# Designing a minibinder against an ArsR-type helix-turn-helix domain

A loop glycine, with no side chain to cover its backbone, marks this site on an HTH arsR-type domain-containing protein from Gemmatimonadota. Around it lie helices bearing hydrophobic and charged residues. Every structure and outcome here comes from a prediction model, and none has been tested experimentally.

Target sequence: MPNTHLVRAIEPAALARAADIIKLLGHAERLKIVEVLENNAATVTEIQDALDLPQAIVSQHLAKMRGCDIVAARRDGNHVYYRIVEPKVHHILNCIRHCDT

Starting binder, 65 residues: SSSEDLFLHVLRGLASPIDIYESGNKDESAVIKIVEKLLEKVPDNPDLRRFVIEIGSAIIAEMRQ

Predicted complex (target, then binder):
């Protein structure tokens, strides 16, 4: 039975999660890294080349995003690939896409 | 791009009401004021306006619990 008196209620855990994501993505370089990863997993070197950023900077951002469960690392042969694992990130990126139209 | 700059600005702007929420401060007026100021900067962007309103509303709802 739908509960019409609970419109707009967000569970505290869901709000806390959204808050963590918003604060993490409120950094220009992290937002751009997430854009690189949007359609394909990538290695640190691929992210470096795409964004013209030093390895240490990319690694530090990836570590922060991994610690917040935004991205995950997976070994595939001799390479480590990062991919987005938080679905809310894709939603946020779609907002950017619509802003341009 | 200007769209990416605007989005980044909104995300950073939402940090303040989030900090109020996380501190346990129940100052709804401060949250509302910040949200209204952010909405002034995104008048022609319905998806981004909705996002700001949803976060602001969720914070207010939690303050009232």
């Amino acid at each position: 039975m739908p509960n019409t008196h609970l419109v707009r209620a967000i569970e505290p855990a869901a709000l806390a999660r959204a808050a963590d994501i918003i604060k993490l993505l409120g950094h220009a370089e992290r937002l751009k890294i997430v854009e690189v990863l949007e359609n394909n997993a990538a290695t640190v070197t691929e992210i470096q080349d795409a964004l013209d950023l030093p390895q240490a900077i990319v690694s530090q951002h990836l570590a922060k995003m991994r610690g917040c469960d935004i991205v995950a690392a997976r070994r595939d042969g001799n390479h480590v690939y990062y991919r987005i694992v938080e679905p809310k990130v894709h939603h946020i990126l779609n907002c950017i896409r619509h802003c341009d139209t | 791009s200007s769209s990416e700059d605007l989005f980044l600005h909104v995300l950073r702007g939402l940090a303040s009401p989030i900090d109020i929420y996380e501190s346990g401060n129940k100052d709804e007026s401060a949250v509302i004021k910040i949200v209204e100021k952010l909405l002034e900067k995104v008048p022609d962007n319905p998806d981004l306006r909705r996002f700001v309103i949803e976060i602001g509303s969720a914070i207010i709802a939690e303050m009232r619990q």

The binder meets the target mainly through helices 1 and 3. Each round makes one or two replacements in the template, the best design so far, and is judged against it.

## The hydrophobic face

What follows from L to W at position 11 with I to E at position 18? Binder L11 rests against target I22, L25 and G26, and binder I18 against target A19, I22 and K23.

Prediction: The variant is much less likely to bind, and the model cannot place it reliably. A bulky ring may crowd the interface, or a charge may sit badly beside target I22; the pairing hides which matters.

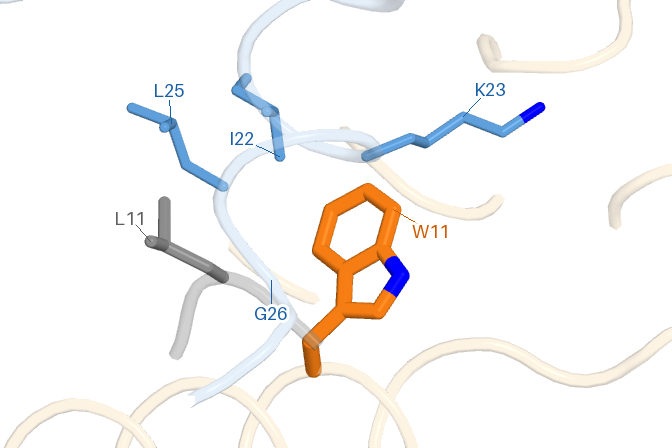
L to W at position 11, overlaid on the template's pose near target I22, L25 and G26, with the old side chain gray, the new one orange and target residues blue. In every panel, a dashed line is a polar contact in that particular model; a bond that most other predictions lack is treated as absent in the text.

How about L to I at position 11 with I to Q at position 59? The leucine again meets target I22, L25 and G26, while the isoleucine touches target L15.

Prediction: Binding is computed to be far weaker, with no dependable pose. Isoleucine branches closer to the backbone than leucine, and glutamine is polar, so either could spoil a hydrophobic fit.

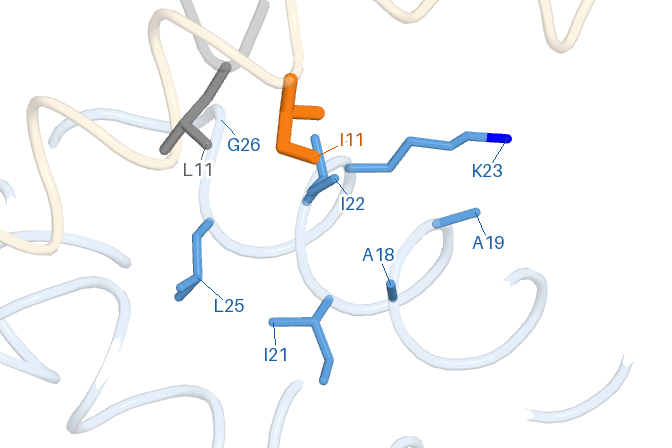
L to I at position 11, overlaid on the template's pose near target I22, L25 and G26.

What if L to R at position 48 accompanies I to F at position 59? Binder L48 only grazes target C99, and binder I59 contacts target L15.

Prediction: This is a much poorer predicted binder, again lacking a trustworthy placement. The new charge or the larger ring might disturb how helix 3 sits.

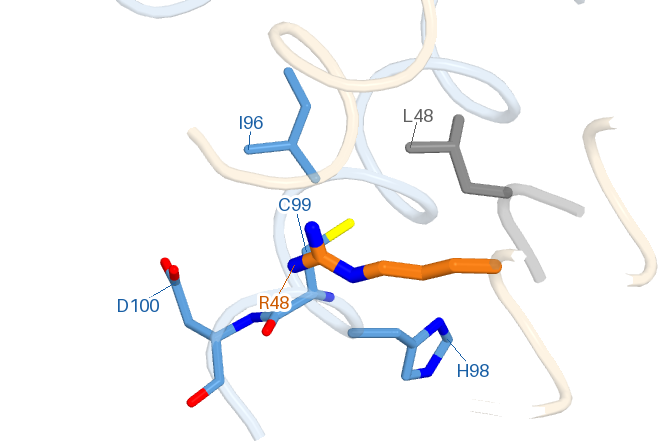
L to R at position 48, overlaid on the template's pose near target I96, H98 and C99.

## The glycine loop and the edges of the site

How does L to F at position 8 fare? The leucine lies over target G26, H27 and A28.

Prediction: The replacement is computed to be strongly unfavorable. Phenylalanine keeps those neighbors and reaches target L31, but binder L11 loses target G26. The ring may hold the helix away from the loop.

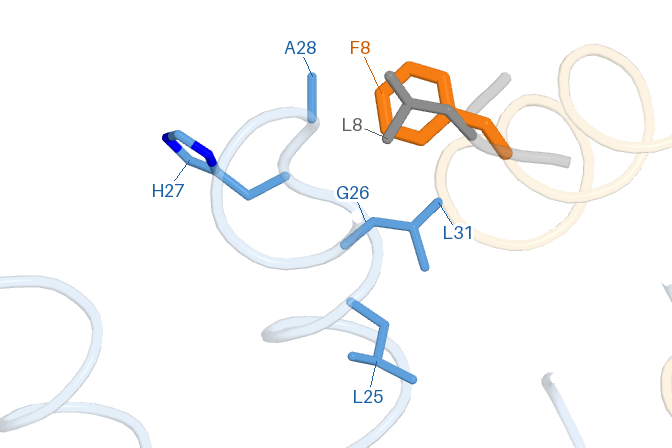
L to F at position 8, beside target G26, H27, A28 and L31.

What is the effect of D to F at position 47? The aspartate touches target C95 and H98 and hydrogen-bonds to the latter.

Prediction: Modelled binding is about the same, and the template stays. Phenylalanine contacts only target H98. Ring contact may offset the lost hydrogen bond, or this edge position may contribute little.

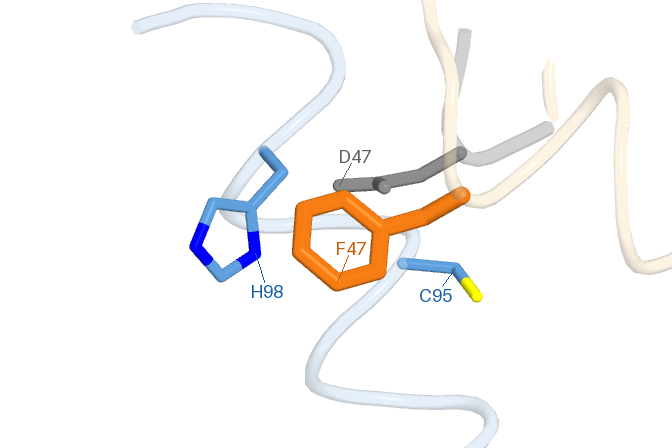
D to F at position 47, beside target C95 and H98.

What does A to I at position 58 do? The alanine sits against target I10 and L15.

Prediction: The variant is predicted to bind far more weakly. Isoleucine keeps both partners, while binder F7 gains target L93 and binder F51 gains target L6. The contacts do not explain the decline, though space here may be tight.

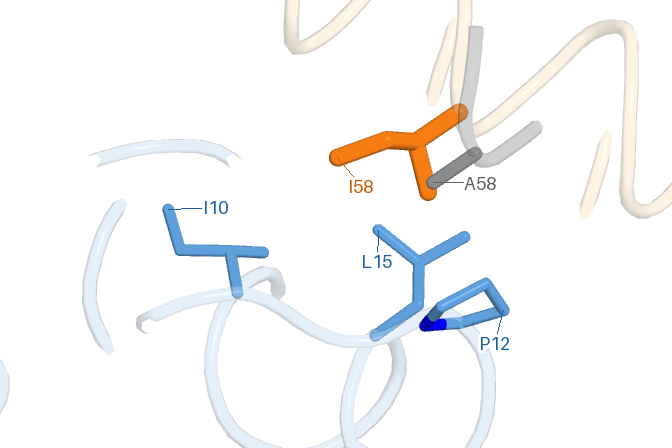
A to I at position 58, beside target I10, P12 and L15.

What comes of S to M at position 3 with A to D at position 15? The serine hydrogen-bonds to target D100, and the alanine brushes target K23.

Prediction: Binding becomes much less likely, by the model, and no convincing pose emerges. Methionine gives up the hydroxyl, and aspartate brings charge close to the hydrophobic face. Either could be responsible.

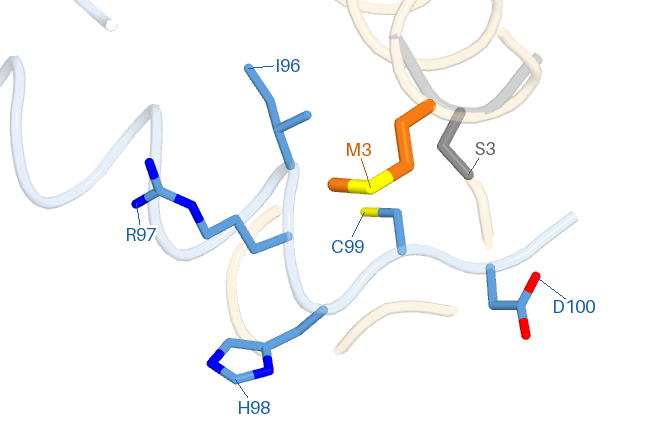
S to M at position 3, near target I96, C99 and D100.

And S to T at position 3, altering that same partner of target D100?

Prediction: Computed binding is essentially unchanged, so serine remains. Threonine trades the hydrogen bond for contact with target I96. Binder A61 reaches target R8 and binder E62 forms a salt bridge with it, while binder D47 loses its close fit against target H98. These shifts may cancel.

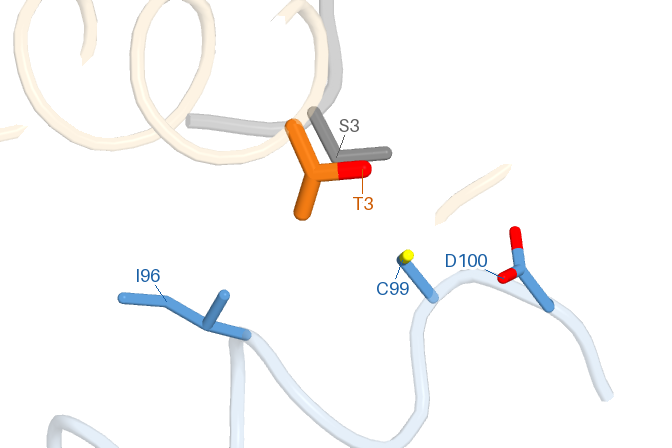
S to T at position 3, near target I96, C99 and D100.

## The charged rim and neighboring hydrophobic patches

What happens with E to R at position 4 and D to H at position 47? Binder E4 lies near the similarly charged target E35, and binder D47 engages target C95 and H98.

Prediction: The pair is predicted to bind more tightly and enters the template. Arginine forms a salt bridge with target E35 and lies along target L31 and K32, despite the lysine's positive charge. Histidine touches target C95, H98 and C99. Turning repulsion into attraction is a plausible benefit, but neither replacement is tested alone.

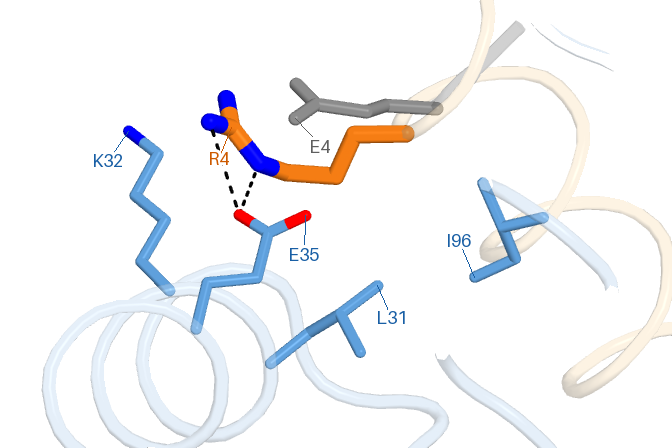
E to R at position 4, beside target L31, K32 and E35.

How do E to H at position 22 and F to S at position 51 fare? The glutamate forms a salt bridge with target K23 but sits near the acidic target D20. The phenylalanine contacts target I22 and I92.

Prediction: Together they are computed to be highly unfavorable, leaving the pose uncertain. Losing a charge pair and a large hydrophobic group probably outweighs any relief of repulsion.

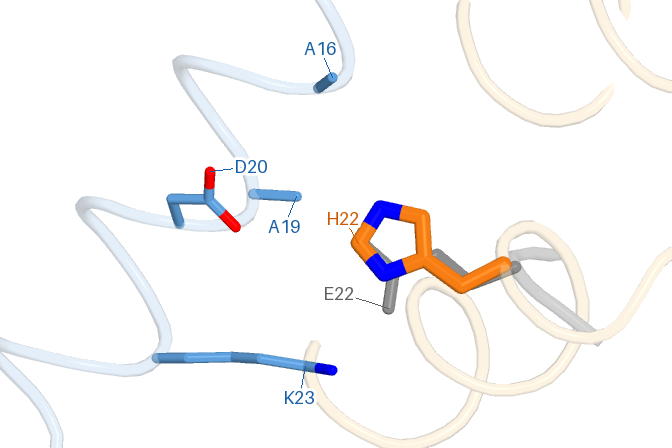
E to H at position 22, near target D20 and K23.

What about I to M at position 18, where the isoleucine covers target A19, I22 and K23?

Prediction: A much poorer predicted binder results. Methionine touches target L15 and A19, abandoning target I22 and K23. Both side chains are hydrophobic, so isoleucine's compact, branched shape probably matters.

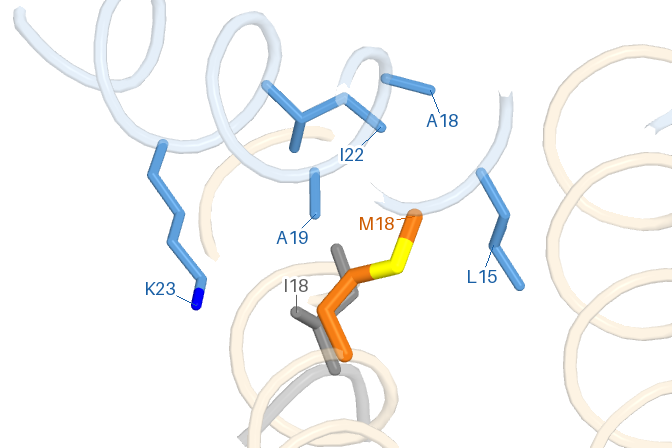
I to M at position 18, near target L15, A19, I22 and K23.

What follows from F to I at position 7 with H to F at position 9? Binder F7 meets target L31, I92 and I96; binder H9 has no consistent partner on the target.

Prediction: The design is more likely to bind, by the model, and both replacements carry forward. Isoleucine touches target L31, L93, I96 and R97, while position 9 still makes no lasting contact. Binder V10, L11 and L48 gain target I96, though binder H47 loses target C99 and binder F51 loses target I22. A smaller residue at position 7 may let its neighbors close in, but position 9 could contribute indirectly.

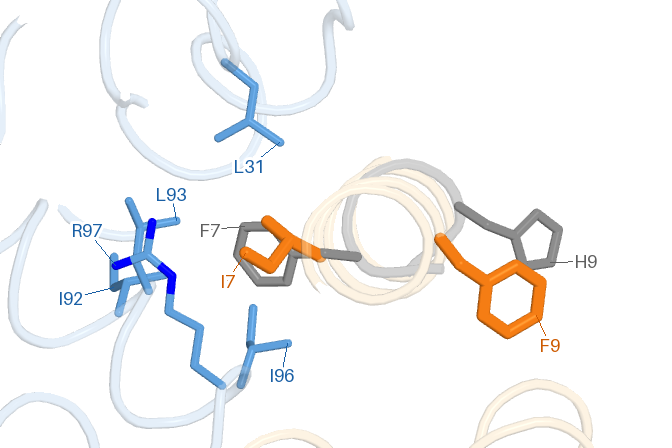
F to I at position 7 with H to F at position 9, showing target L31, I92, L93, I96 and R97.

What if R to Q at position 4 joins E to F at position 54? The arginine touches target L31, K32 and E35, forming a salt bridge with the last. The glutamate has no regular target contact.

Prediction: The variant is predicted to bind more weakly. Glutamine keeps only target E35, through a hydrogen bond, and phenylalanine reaches target V7 and I10. The lost salt bridge may be the cost, although position 54 could share the blame.

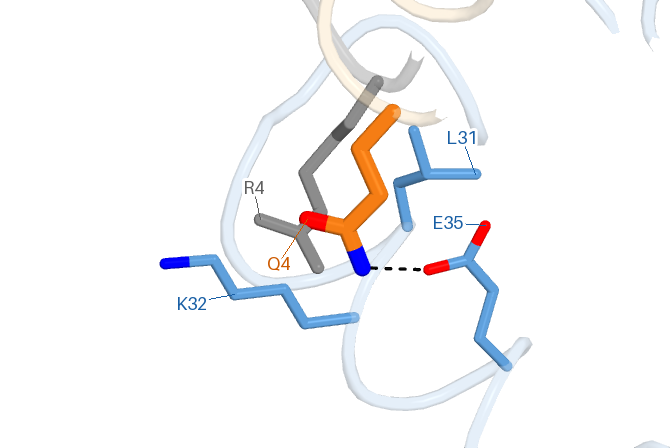
R to Q at position 4, near target L31, K32 and E35.

## Along binder helices 1 and 3

What comes of R to P at position 12 with I to A at position 18? The arginine touches target G26 and hydrogen-bonds to its backbone, and the isoleucine covers target A19, I22 and K23.

Prediction: Modelled binding is far weaker, without a reliable pose. Proline cannot donate that bond and tends to break helices, while alanine offers little surface. Both may hurt.

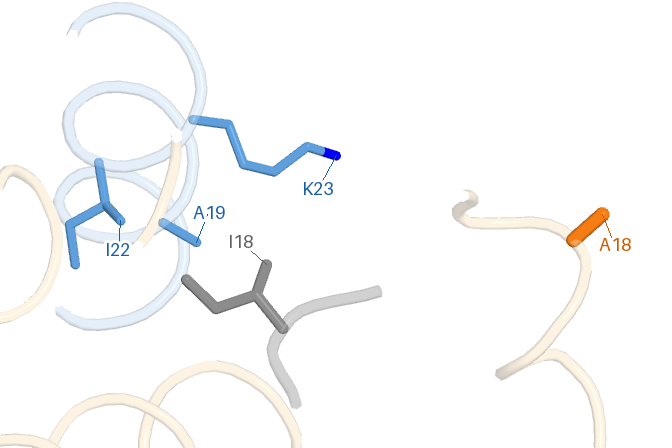
I to A at position 18, overlaid on the template's pose near target A19, I22 and K23.

How about L to Q at position 8 with A to F at position 58? The leucine now spans target G26, H27, A28 and L31, and the alanine meets target I10 and L15.

Prediction: The combination is computed to be very unfavorable. Glutamine retains only target A28, and phenylalanine touches target L15 and A16. Binder L48, I59 and E62 lose target I96, L15 and P12, respectively. The ring may wedge helix 3 away while glutamine leaves the loop uncovered.

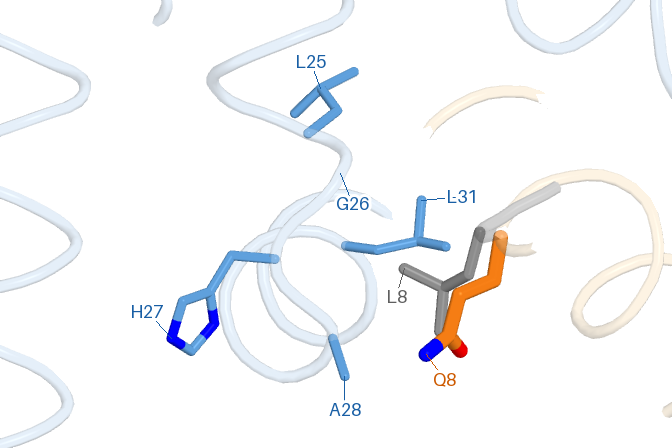
L to Q at position 8, near target G26, H27, A28 and L31.

What does L to D at position 8 do to that same stretch, target G26, H27, A28 and L31?

Prediction: This variant is far less likely to bind, by the model. Aspartate hydrogen-bonds to the backbone of target H27 and A28 and touches target A28 and L31. Binder H47 and F51 regain target C99 and I22, but binder V10 loses target I96 and binder F51 loses target C95. The new bonds probably cannot repay stripping water from a charge and losing leucine's fit.

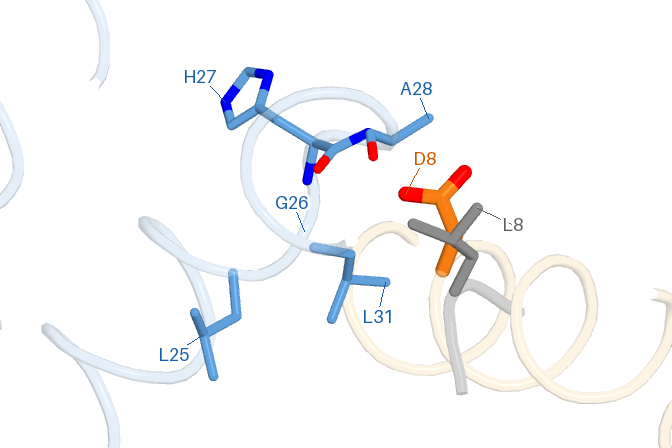
L to D at position 8, beside target H27, A28 and L31.

What happens with F to Q at position 51 and E to G at position 62? The phenylalanine contacts target I92, C95 and I96, and the glutamate lies against target P12 and L15.

Prediction: Expected binding weakens greatly. Glutamine merely skims target C95, as glycine does target L15. The pose moves, binder V10 and L11 lose target I96, and binder A58 loses target L15. Helix 3 seems to lose support at two points.

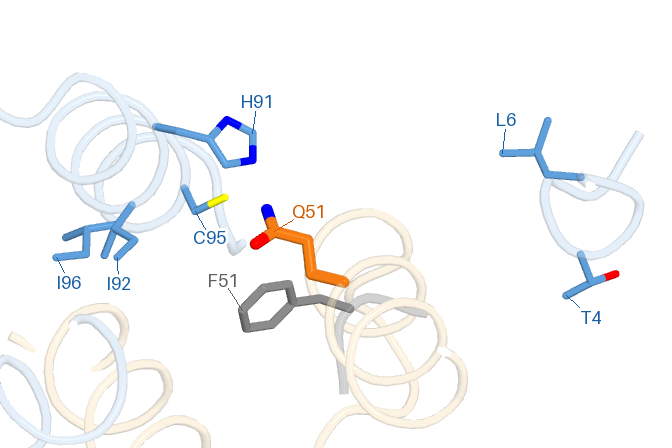
F to Q at position 51, near target I92, C95 and I96.

How does I to L at position 7 fare? The isoleucine touches target L31, L93, I96 and R97.

Prediction: Leucine gives a better predicted binder and joins the template. It contacts target L31, I92 and I96 in a shifted pose. Binder S3 gains target I96, binder L11 gains target L31 and binder H47 gains target C95, while binder V10, L11 and F51 lose target I96. Leucine's shape may seat the helix better, and it also favors helices more than isoleucine does.

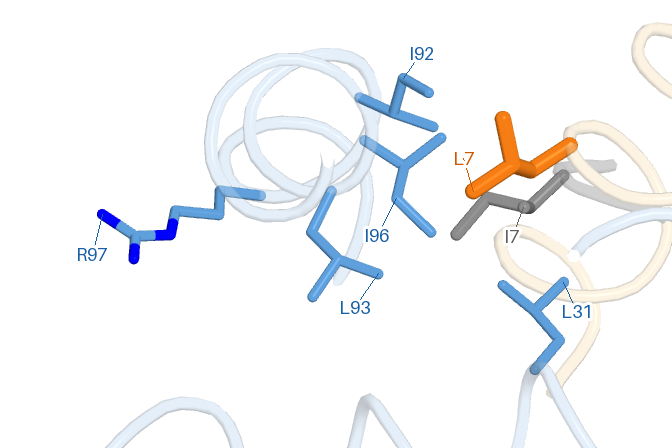
I to L at position 7, near target L31, I92 and I96.

## What the target asks of a binder

The best design carries R4, L7, F9 and H47. It is a far better predicted binder than the start, with a confidently modelled interface.

Final sequence: SSSRDLLLFVLRGLASPIDIYESGNKDESAVIKIVEKLLEKVPDNPHLRRFVIEIGSAIIAEMRQ

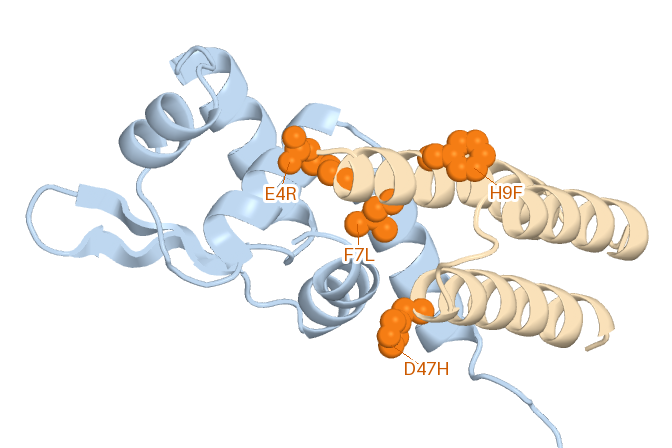
The final complex, with the target pale blue, the binder pale orange and side chains that differ from the start as orange spheres.

The predictions favor a hydrophobic face of well-matched shapes. Single replacements support leucine at binder position 7 against target L31, I92 and I96, leucine at 8 over the G26 loop, isoleucine at 18 against target A19, I22 and K23, and a small alanine at 58 beside target I10 and L15. Paired replacements suggest, less firmly, keeping binder L11 and F51 near target I22 and I92, and binder I59 on target L15.

Around that face, the favored design sets binder R4 opposite target E35, binder D19 and E22 opposite target K23, and binder R12 against the backbone of target G26. Binder positions 3 and 47 appear more tolerant.

The predictions argue against aromatic or charged residues at position 8, methionine at 18, extra bulk at 58 and, tentatively, polar residues in place of the central hydrophobic ones. Extra contacts alone do not make a better predicted binder.